Engineer: This site on Thauera cytochrome c mixes charged side chains with hydrophobic ones, so a binder must compensate for the water it strips from any charge it covers.

The target is: MSAAIGSLCLSASAFAQVDAEEVFKENDCHKCHHATKAKKGPSLEKIAARFKTENLGTDEAIKHMTSGGKVKLTDGTEEDHKIIDSKDPQVLNAVAKWMLDR

The starting nanobody is: EVQLVESGGGVVQPGGSLRLSCAASGFTLSTYWLYWYRQAAGIERELIASINPRGNTGYVDSVKGRFTISRDNSENTMYLQMNSLRAEDTGLYYCAAEEYDISRLFPPSDETYWGQGTLVTVSS

Predicted starting complex, target first:
Amino acid sequence: MSAAIGSLCLSASAFAQVDAEEVFKENDCHKCHHATKAKKGPSLEKIAARFKTENLGTDEAIKHMTSGGKVKLTDGTEEDHKIIDSKDPQVLNAVAKWMLDR
Amino acid sequence: EVQLVESGGGVVQPGGSLRLSCAASGFTLSTYWLYWYRQAAGIERELIASINPRGNTGYVDSVKGRFTISRDNSENTMYLQMNSLRAEDTGLYYCAAEEYDISRLFPPSDETYWGQGTLVTVSS
């Protein structure tokens, strides 16, 4: 006679918190996009303002972060736009929301 | 010469209203993206409102519902109507104009014209 003590494994659906600012930095986006000042690219506040004004959302921001392509920098030179090294929609949405929340 | 000149700043009590103007000379505003920024003492300038050439507007949360940006192309002037003013709205208010490129959302920053600022003081 053995009484089995069952442990309930609570599989928490972990609310994995994406550190959006860290992902932004890991992908070198901060080298061109300062929070408030224009550098080689527009500031994050300018980007957010333009998105609000044009009624654009995270889908359009994700498109820019993942498509690559030539962009004209403030000094007139052209570069390939950096892309985020993630295909995870949760990561992409978190970064996009963080960029536009201004 | 190209100029943006702000006016309409002053001292107002909390809950009061002010209307700022930004008049352009030497160029025509009609094709420009227009912005209002504000700067409190010792703090970085922040973008608070924008209006595109088609008249669509955008605001930061701290002013949404209280401030209204508008443009009058026949007067070559942009406005900021500020209602329900709070002490934290105190600062220098700048207008800015950036040439709109319909093919891009992000024009080069070296094409931005700035005003000199007008002071708004909200105090009892």
């Amino acid at each position: 006679m053995s009484a089995a003590i069952g442990s309930l494994c609570l599989s928490a659906s972990a609310f994995a918190q994406v550190d959006a600012e860290e992902v932004f930095k890991e992908n070198d986006c901060h080298k061109c996009h300062h929070a408030t000042k224009a550098k080689k690219g527009p500031s994050l506040e300018k980007i957010a303002a333009r998105f609000k004004t044009e009624n654009l959302g995270t889908d359009e921001a994700i498109k820019h972060m993942t498509s690559g392509g030539k962009v004209k920098l403030t000094d007139g030179t052209e570069e390939d736009h950096k892309i985020i090294d993630s295909k995870d929609p949760q990561v992409l949405n978190a970064v996009a929301k963080w960029m536009l929340d201004r | 010469e190209v100029q943006l000149v702000e006016s309409g700043g002053g001292v107002v009590q909390p809950g009061g209203s002010l209307r700022l103007s930004c008049a352009a000379s030497g160029f025509t505003l009609s094709t420009y993206w227009l912005y209002w920024y504000r700067q409190a003492a010792g703090i970085e300038r922040e973008l608070i409102a924008s209006i595109n050439p088609r008249g669509n507007t955008g605001y930061v949360d701290s002013v949404k519902g209280r401030f209204t940006i508008s443009r009058d192309n026949s007067e070559n002037t942009m406005y900021l109507q500020m209602n329900s003013l709070r002490a934290e709205d105190t600062g220098l208010y700048y207008c800015a104009a950036e040439e709109y490129d319909i093919s891009r959302l992000f024009p080069p920053s070296d094409e931005t014209y700035w005003g000199q600022g007008t002071l708004v003081t909200v105090s009892s």

Analyst: The structures, and whether a change helps, harms or preserves binding, are computed rather than measured. Numbering is sequential along each chain.

Engineer: Binder Gly58, in CDR2, grazes target Lys52 and Thr53. Would you expect Gly58Asn to destabilise the complex?

Analyst: Yes, it is likely greatly destabilised, and no reliable pose emerges. In these surroundings, a side chain may crowd the target helix or strain the binder's backbone.

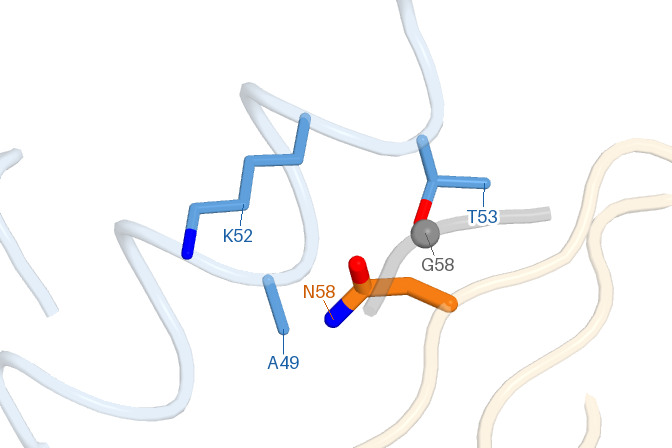
Gly58Asn near target Ala49, Lys52 and Thr53, with the old side chain gray, the new one orange and target residues blue. Only one of the repeated predictions is pictured each time, with dashes for its possible hydrogen bonds; some don't hold up in repeat predictions, and the text doesn't count them.

Engineer: Binder Thr57 skims target Lys52 and Thr53, and binder Arg104 skims target Lys72. Is binding lower or higher after Thr57Tyr with Arg104Glu?

Analyst: Neither; predicted binding is essentially the same, so the baseline stays. Tyr57 remains peripheral, and Glu104 makes a backbone hydrogen bond to target Arg50. Binder Tyr100 also meets that arginine, and binder Phe106 reaches target Phe51 and His64, without net benefit.

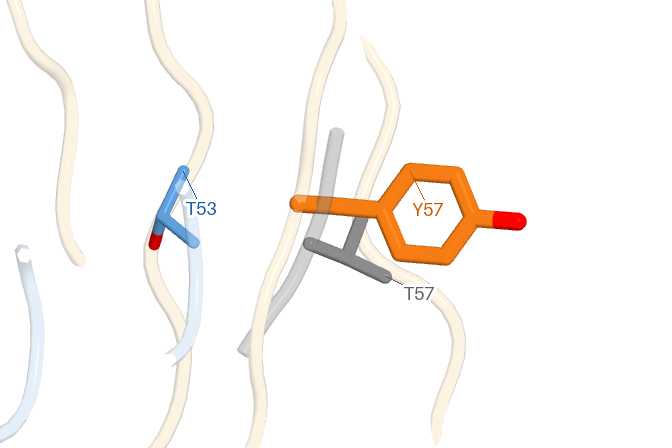
Thr57Tyr beside target Thr53.

Engineer: Gly58Thr with Arg104Lys changes two of those lightly touching residues. Does the binder become less sticky?

Analyst: Yes, it is predicted to be far less sticky, with no dependable pose. Lysine preserves the charge, so I suspect the branched threonine, though neither mutation appears alone.

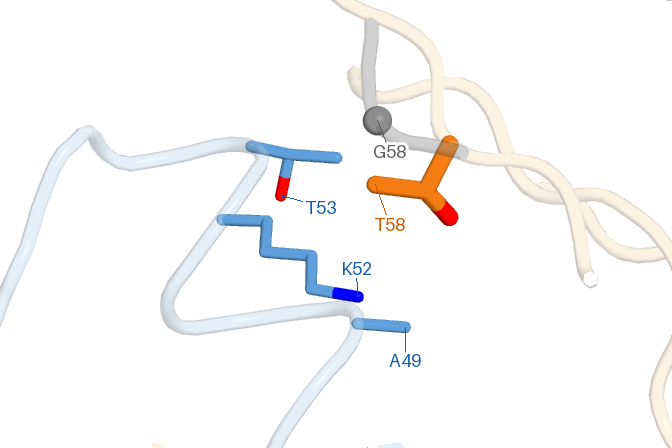
Gly58Thr near target Ala49, Lys52 and Thr53.

Engineer: Binder Ser50 brushes target Ala49 and Thr53, while binder Pro107 rests against target Arg50. Would Ser50Arg with Pro107Ala destabilise the complex?

Analyst: Yes, likely severely, leaving its geometry uncertain. A long cation may fit poorly beside a helix rich in positive charge, and losing proline may loosen CDR3.

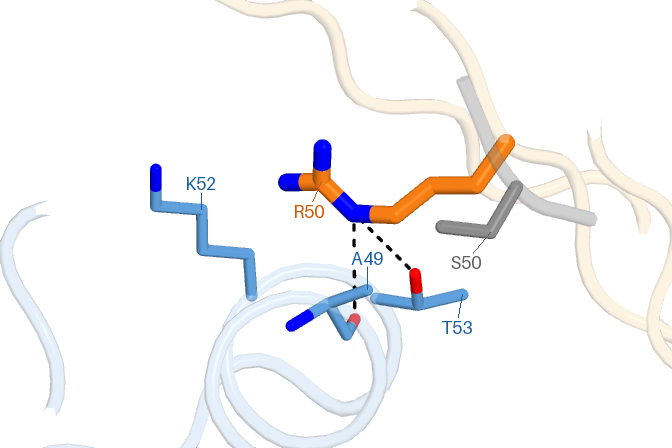
Ser50Arg near target Ala49, Lys52 and Thr53.

Engineer: Binder Asn52 lies against target Thr53 and hydrogen-bonds to Glu54; binder Thr112 has no lasting contact. Is binding lower or higher after Asn52Tyr with Thr112Trp?

Analyst: Much lower, by prediction, with no trustworthy pose. An aromatic ring may be too bulky at binder position 52, although the tryptophan could contribute.

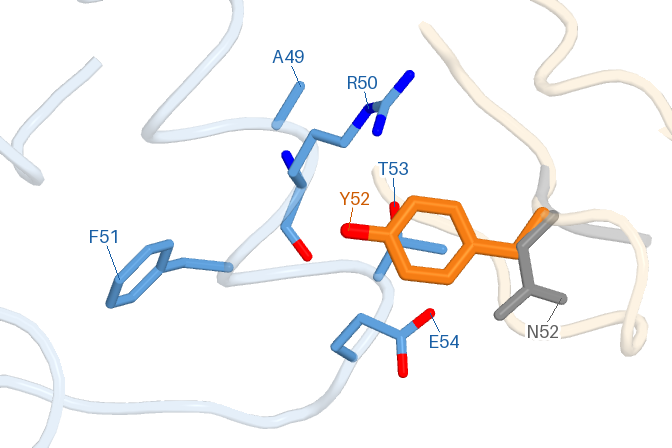
Asn52Tyr laid onto the baseline pose, near target Arg50, Thr53 and Glu54.

Engineer: Binder Glu98 forms salt bridges with target Lys46 and Arg50. Binder Phe106 leans on target Pro42, and binder Ser109 grazes target Thr74. With Glu98Trp, Phe106Met and Ser109Arg, is the binder less sticky?

Analyst: Yes, far less in the prediction, and it cannot be placed reliably. Removing an acid and adding a base plausibly clashes with this positive patch, but the three effects are inseparable.

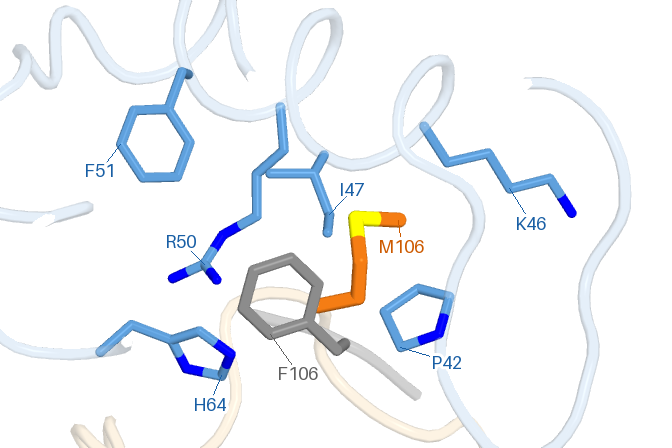
Phe106Met among target residues including Pro42, Phe51 and His64.

Engineer: Binder Arg54 pairs with target Glu54, whereas binder Ser50 hardly reaches the helix. Would you expect Ser50Gln with Arg54Leu to destabilise the complex?

Analyst: Yes, a large loss is predicted, without a clear pose. Leucine cannot keep the salt bridge, and glutamine may crowd the space serine occupies.

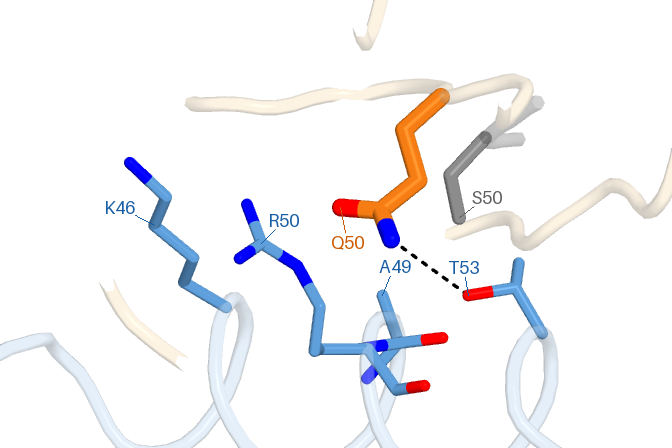
Ser50Gln near target Lys46, Ala49, Arg50 and Thr53.

Engineer: Binder Trp33, in CDR1, covers target Arg50, Thr53 and Glu54, while binder Gly58 makes only glancing contact. Is binding lower or higher after Trp33Tyr with Gly58Tyr?

Analyst: Predicted binding is lower, and the pose is uncertain. The drop is milder than with asparagine or threonine at 58, so bulk there is not the whole explanation.

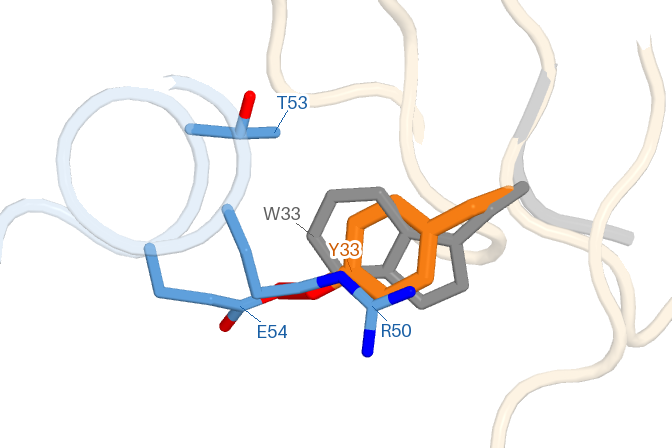
Trp33Tyr beside target Arg50, Thr53 and Glu54.

Engineer: Asn52Tyr with Pro107Ser replaces the asparagine on target Thr53 and Glu54 and the proline on target Arg50. Does the binder become less sticky?

Analyst: Yes, it is computed to be much less sticky, with no convincing pose. Both mutants carrying Asn52Tyr fare badly, which implicates the tyrosine without isolating it.

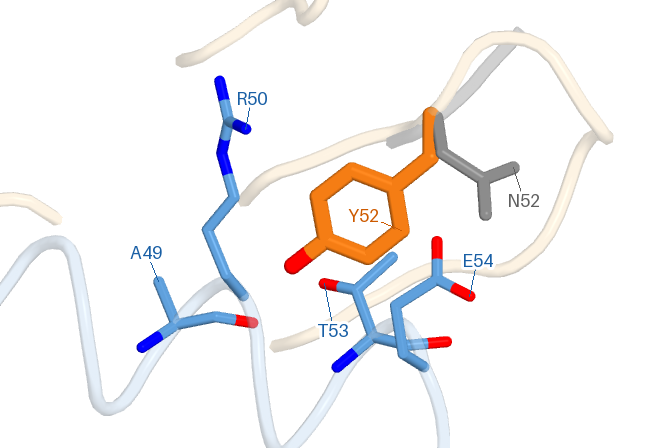
Asn52Tyr superimposed on the baseline pose, near target Ala49, Arg50, Thr53 and Glu54.

Engineer: Binder Ser50, Arg104 and Ser109 all touch the target only lightly. Would Ser50Thr, Arg104Asp and Ser109Ile destabilise the complex?

Analyst: Yes, it is likely destabilised. Thr50 meets target Thr53, Ile109 meets target Gly41, and binder Phe106 reaches target His64. However, Asp104 has no steady partner, and binder Leu47 leaves target Lys46. The added packing may come at the cost of fit elsewhere.

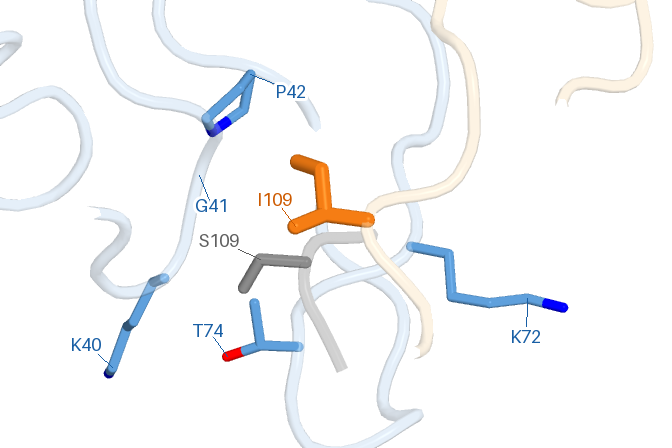
Ser109Ile near target Gly41, Pro42 and Thr74, with the old binder laid onto the new pose.

Engineer: Binder Ile51, in CDR2, and Ile102, in CDR3, have no steady target contact. Is binding lower or higher after Ile51Asp with Ile102Arg?

Analyst: Predicted binding is higher, and this mutant becomes the baseline. Neither new residue holds the target, but binder Leu105 gains target Phe51 and binder Pro108 gains target Lys72. The loops may settle differently; direct contacts do not explain it.

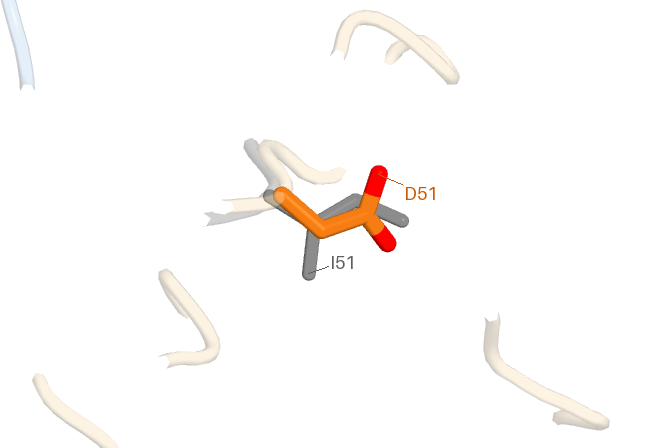
Ile51Asp, with no target residue close enough to draw.

Engineer: In this baseline, binder Pro107 only brushes target Arg50, and binder Tyr32 has no regular partner. With Tyr32Met and Pro107Tyr, is the binder less sticky?

Analyst: No, it is predicted to be stickier, and both mutations carry forward. Tyr107 lies against target Val71 and His81 and makes a backbone hydrogen bond to Arg50. Binder Tyr100 and Arg102 engage target Glu54, while binder Phe106 leaves target Pro42, Lys46 and Arg50. Met32 makes no steady contact, so the new aromatic surface at 107 seems the likelier contributor.

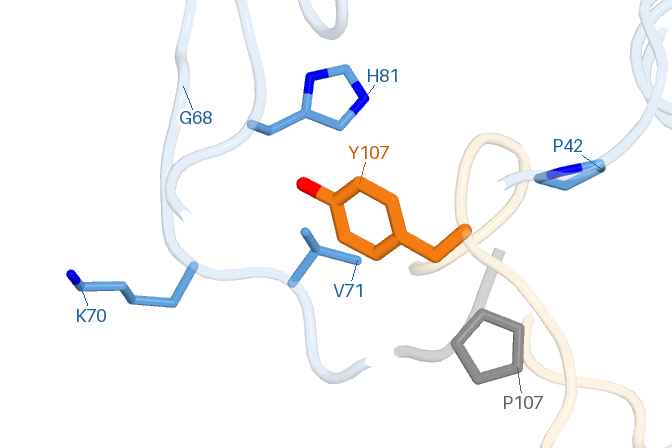
Pro107Tyr near target Lys70, Val71 and His81, with the old binder laid onto the new pose.

Engineer: Binder Trp33 and Asn52 still hold the helix around target Thr53 and Glu54, and binder Asp51 grazes that threonine. Would Trp33Met, Asp51Pro and Asn52Gly destabilise the complex?

Analyst: Yes, likely by a lot. Met33 sits on target Ala49 and Thr53, Pro51 loses contact, and Gly52 just skims Thr53. Binder Tyr100 and Leu105 gain packing, but hydrogen bonds from binder Tyr35 to target Arg50 and from binder Leu47 to target Glu45 disappear. Proline may distort the base of CDR2.

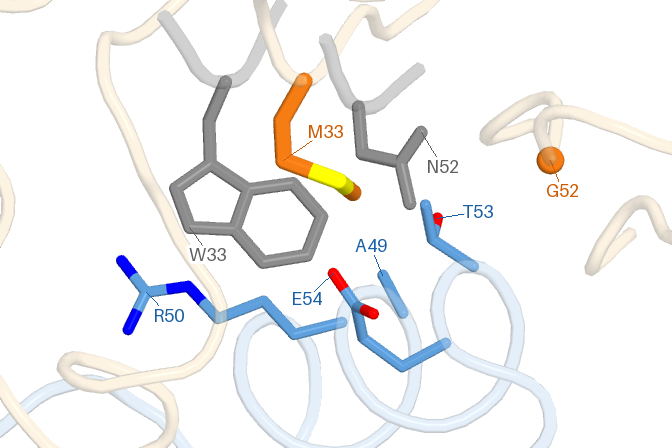
Trp33Met and Asn52Gly near target Ala49, Arg50, Thr53 and Glu54.

Engineer: Is binding lower or higher after Asn52Gly alone, replacing the side chain that touches target Thr53 and Glu54?

Analyst: Higher, by prediction, so it joins the baseline. Gly52 hardly touches Thr53. Binder Trp33 trades its packing against target Arg50 and Thr53 for a hydrogen bond to Glu54. Binder Tyr35 loses its bond to target Arg50 but meets Ala49, and binder Glu44 reaches target Lys37. Glycine may let the interface resettle, and the preceding loss points to Trp33Met, Asp51Pro or the combination.

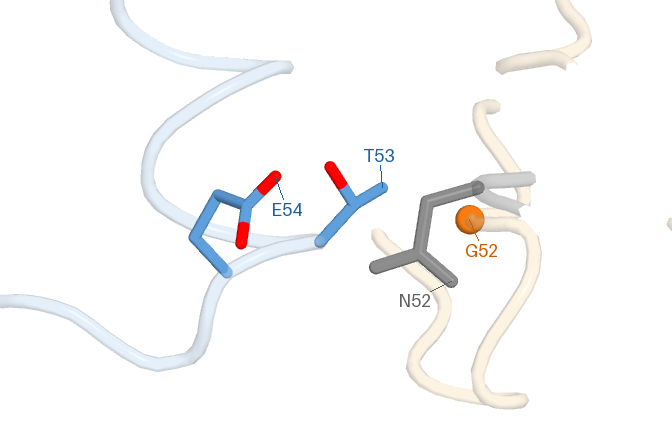
Asn52Gly beside target Thr53 and Glu54.

Engineer: Binder Phe106 now nestles among target Ile47, Phe51, Ala61, His64, Met65, His81 and Met99. Binder Gly52 and Ser103 graze target Thr53 and His64, respectively. Do Gly52Ala, Ser103Val and Phe106Tyr make the binder less sticky?

Analyst: Yes, far less in the prediction, with no reliable pose. Burying a hydroxyl in that largely hydrophobic pocket could be costly, though alanine or valine may also disturb the loops.

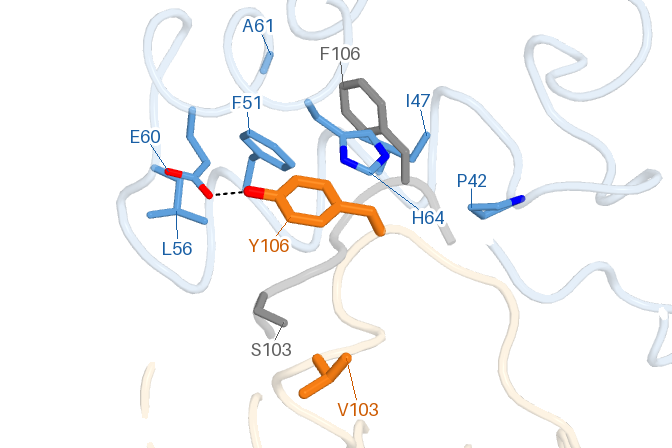
Phe106Tyr and Ser103Val near target Ile47, Phe51, Ala61 and His64.

Engineer: Binder Trp33 contacts and hydrogen-bonds to target Glu54, while binder Gly58 and Ser103 skim target Lys52 and His64, respectively. Would Trp33Gly, Gly58Asn and Ser103Glu destabilise the complex?

Analyst: No, it is likely stabilised, and all three are kept. Gly33 has no steady contact, Asn58 rests on target Lys52, and Glu103 only brushes His64. Binder Tyr100 gains packing against target Glu54, while binder Tyr35 and Leu47 lose some of theirs. Gly58Asn alone harms the starting design, so its effect appears to depend on context. Perhaps glycines at binder positions 33 and 52 let this face shift to accommodate it.

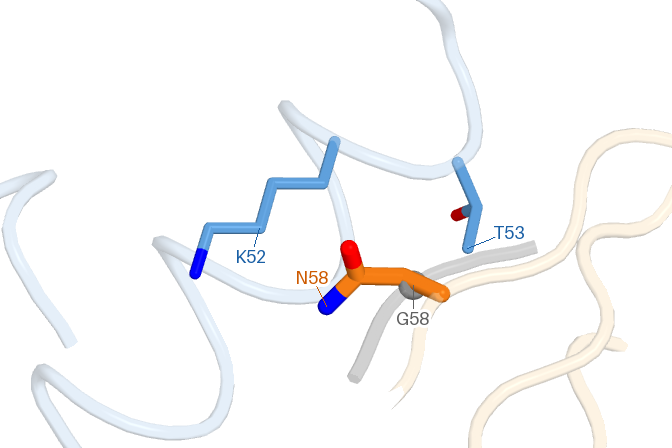
Gly58Asn beside target Lys52 and Thr53.

Engineer: Which design comes out best overall?

Analyst: This one, which has a confidently modelled interface and is predicted to bind far better than the start. It carries Tyr32Met, Trp33Gly, Ile51Asp, Asn52Gly, Gly58Asn, Ile102Arg, Ser103Glu and Pro107Tyr.

Its sequence is: EVQLVESGGGVVQPGGSLRLSCAASGFTLSTMGLYWYRQAAGIERELIASDGPRGNTNYVDSVKGRFTISRDNSENTMYLQMNSLRAEDTGLYYCAAEEYDRERLFYPSDETYWGQGTLVTVSS

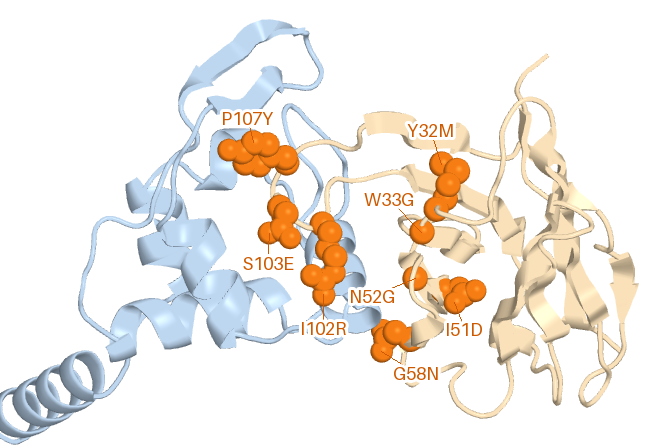
The final complex, with the target pale blue, the binder pale orange and side chains that differ from the start as orange spheres.

Engineer: What does this target want from a binder?

Analyst: The predictions favor a hydrophobic CDR3 core bordered by matching charges. Binder Phe106 fills the pocket around target Ile47, Phe51 and Met65. Beside it, binder Leu105 covers target Phe51 and His64, while binder Tyr107 lies on target Val71 and His81 and hydrogen-bonds to the backbone of Gly68 and Lys70.

An acid at binder position 98 pairs with target Lys46 and Arg50, and binder Arg54, Arg102 and Tyr100 surround target Glu54. In the binder's framework, Glu44 and the Leu47 backbone hydrogen-bond to target Thr36 and Glu45, respectively.

Glycine is favored at binder position 52, and asparagine at 58 only in the remodelled setting. Mutants with long side chains at binder position 50, tyrosine at 52, or replacements for Glu98 or Phe106 are disfavored, although each of those warnings rests on combined mutations.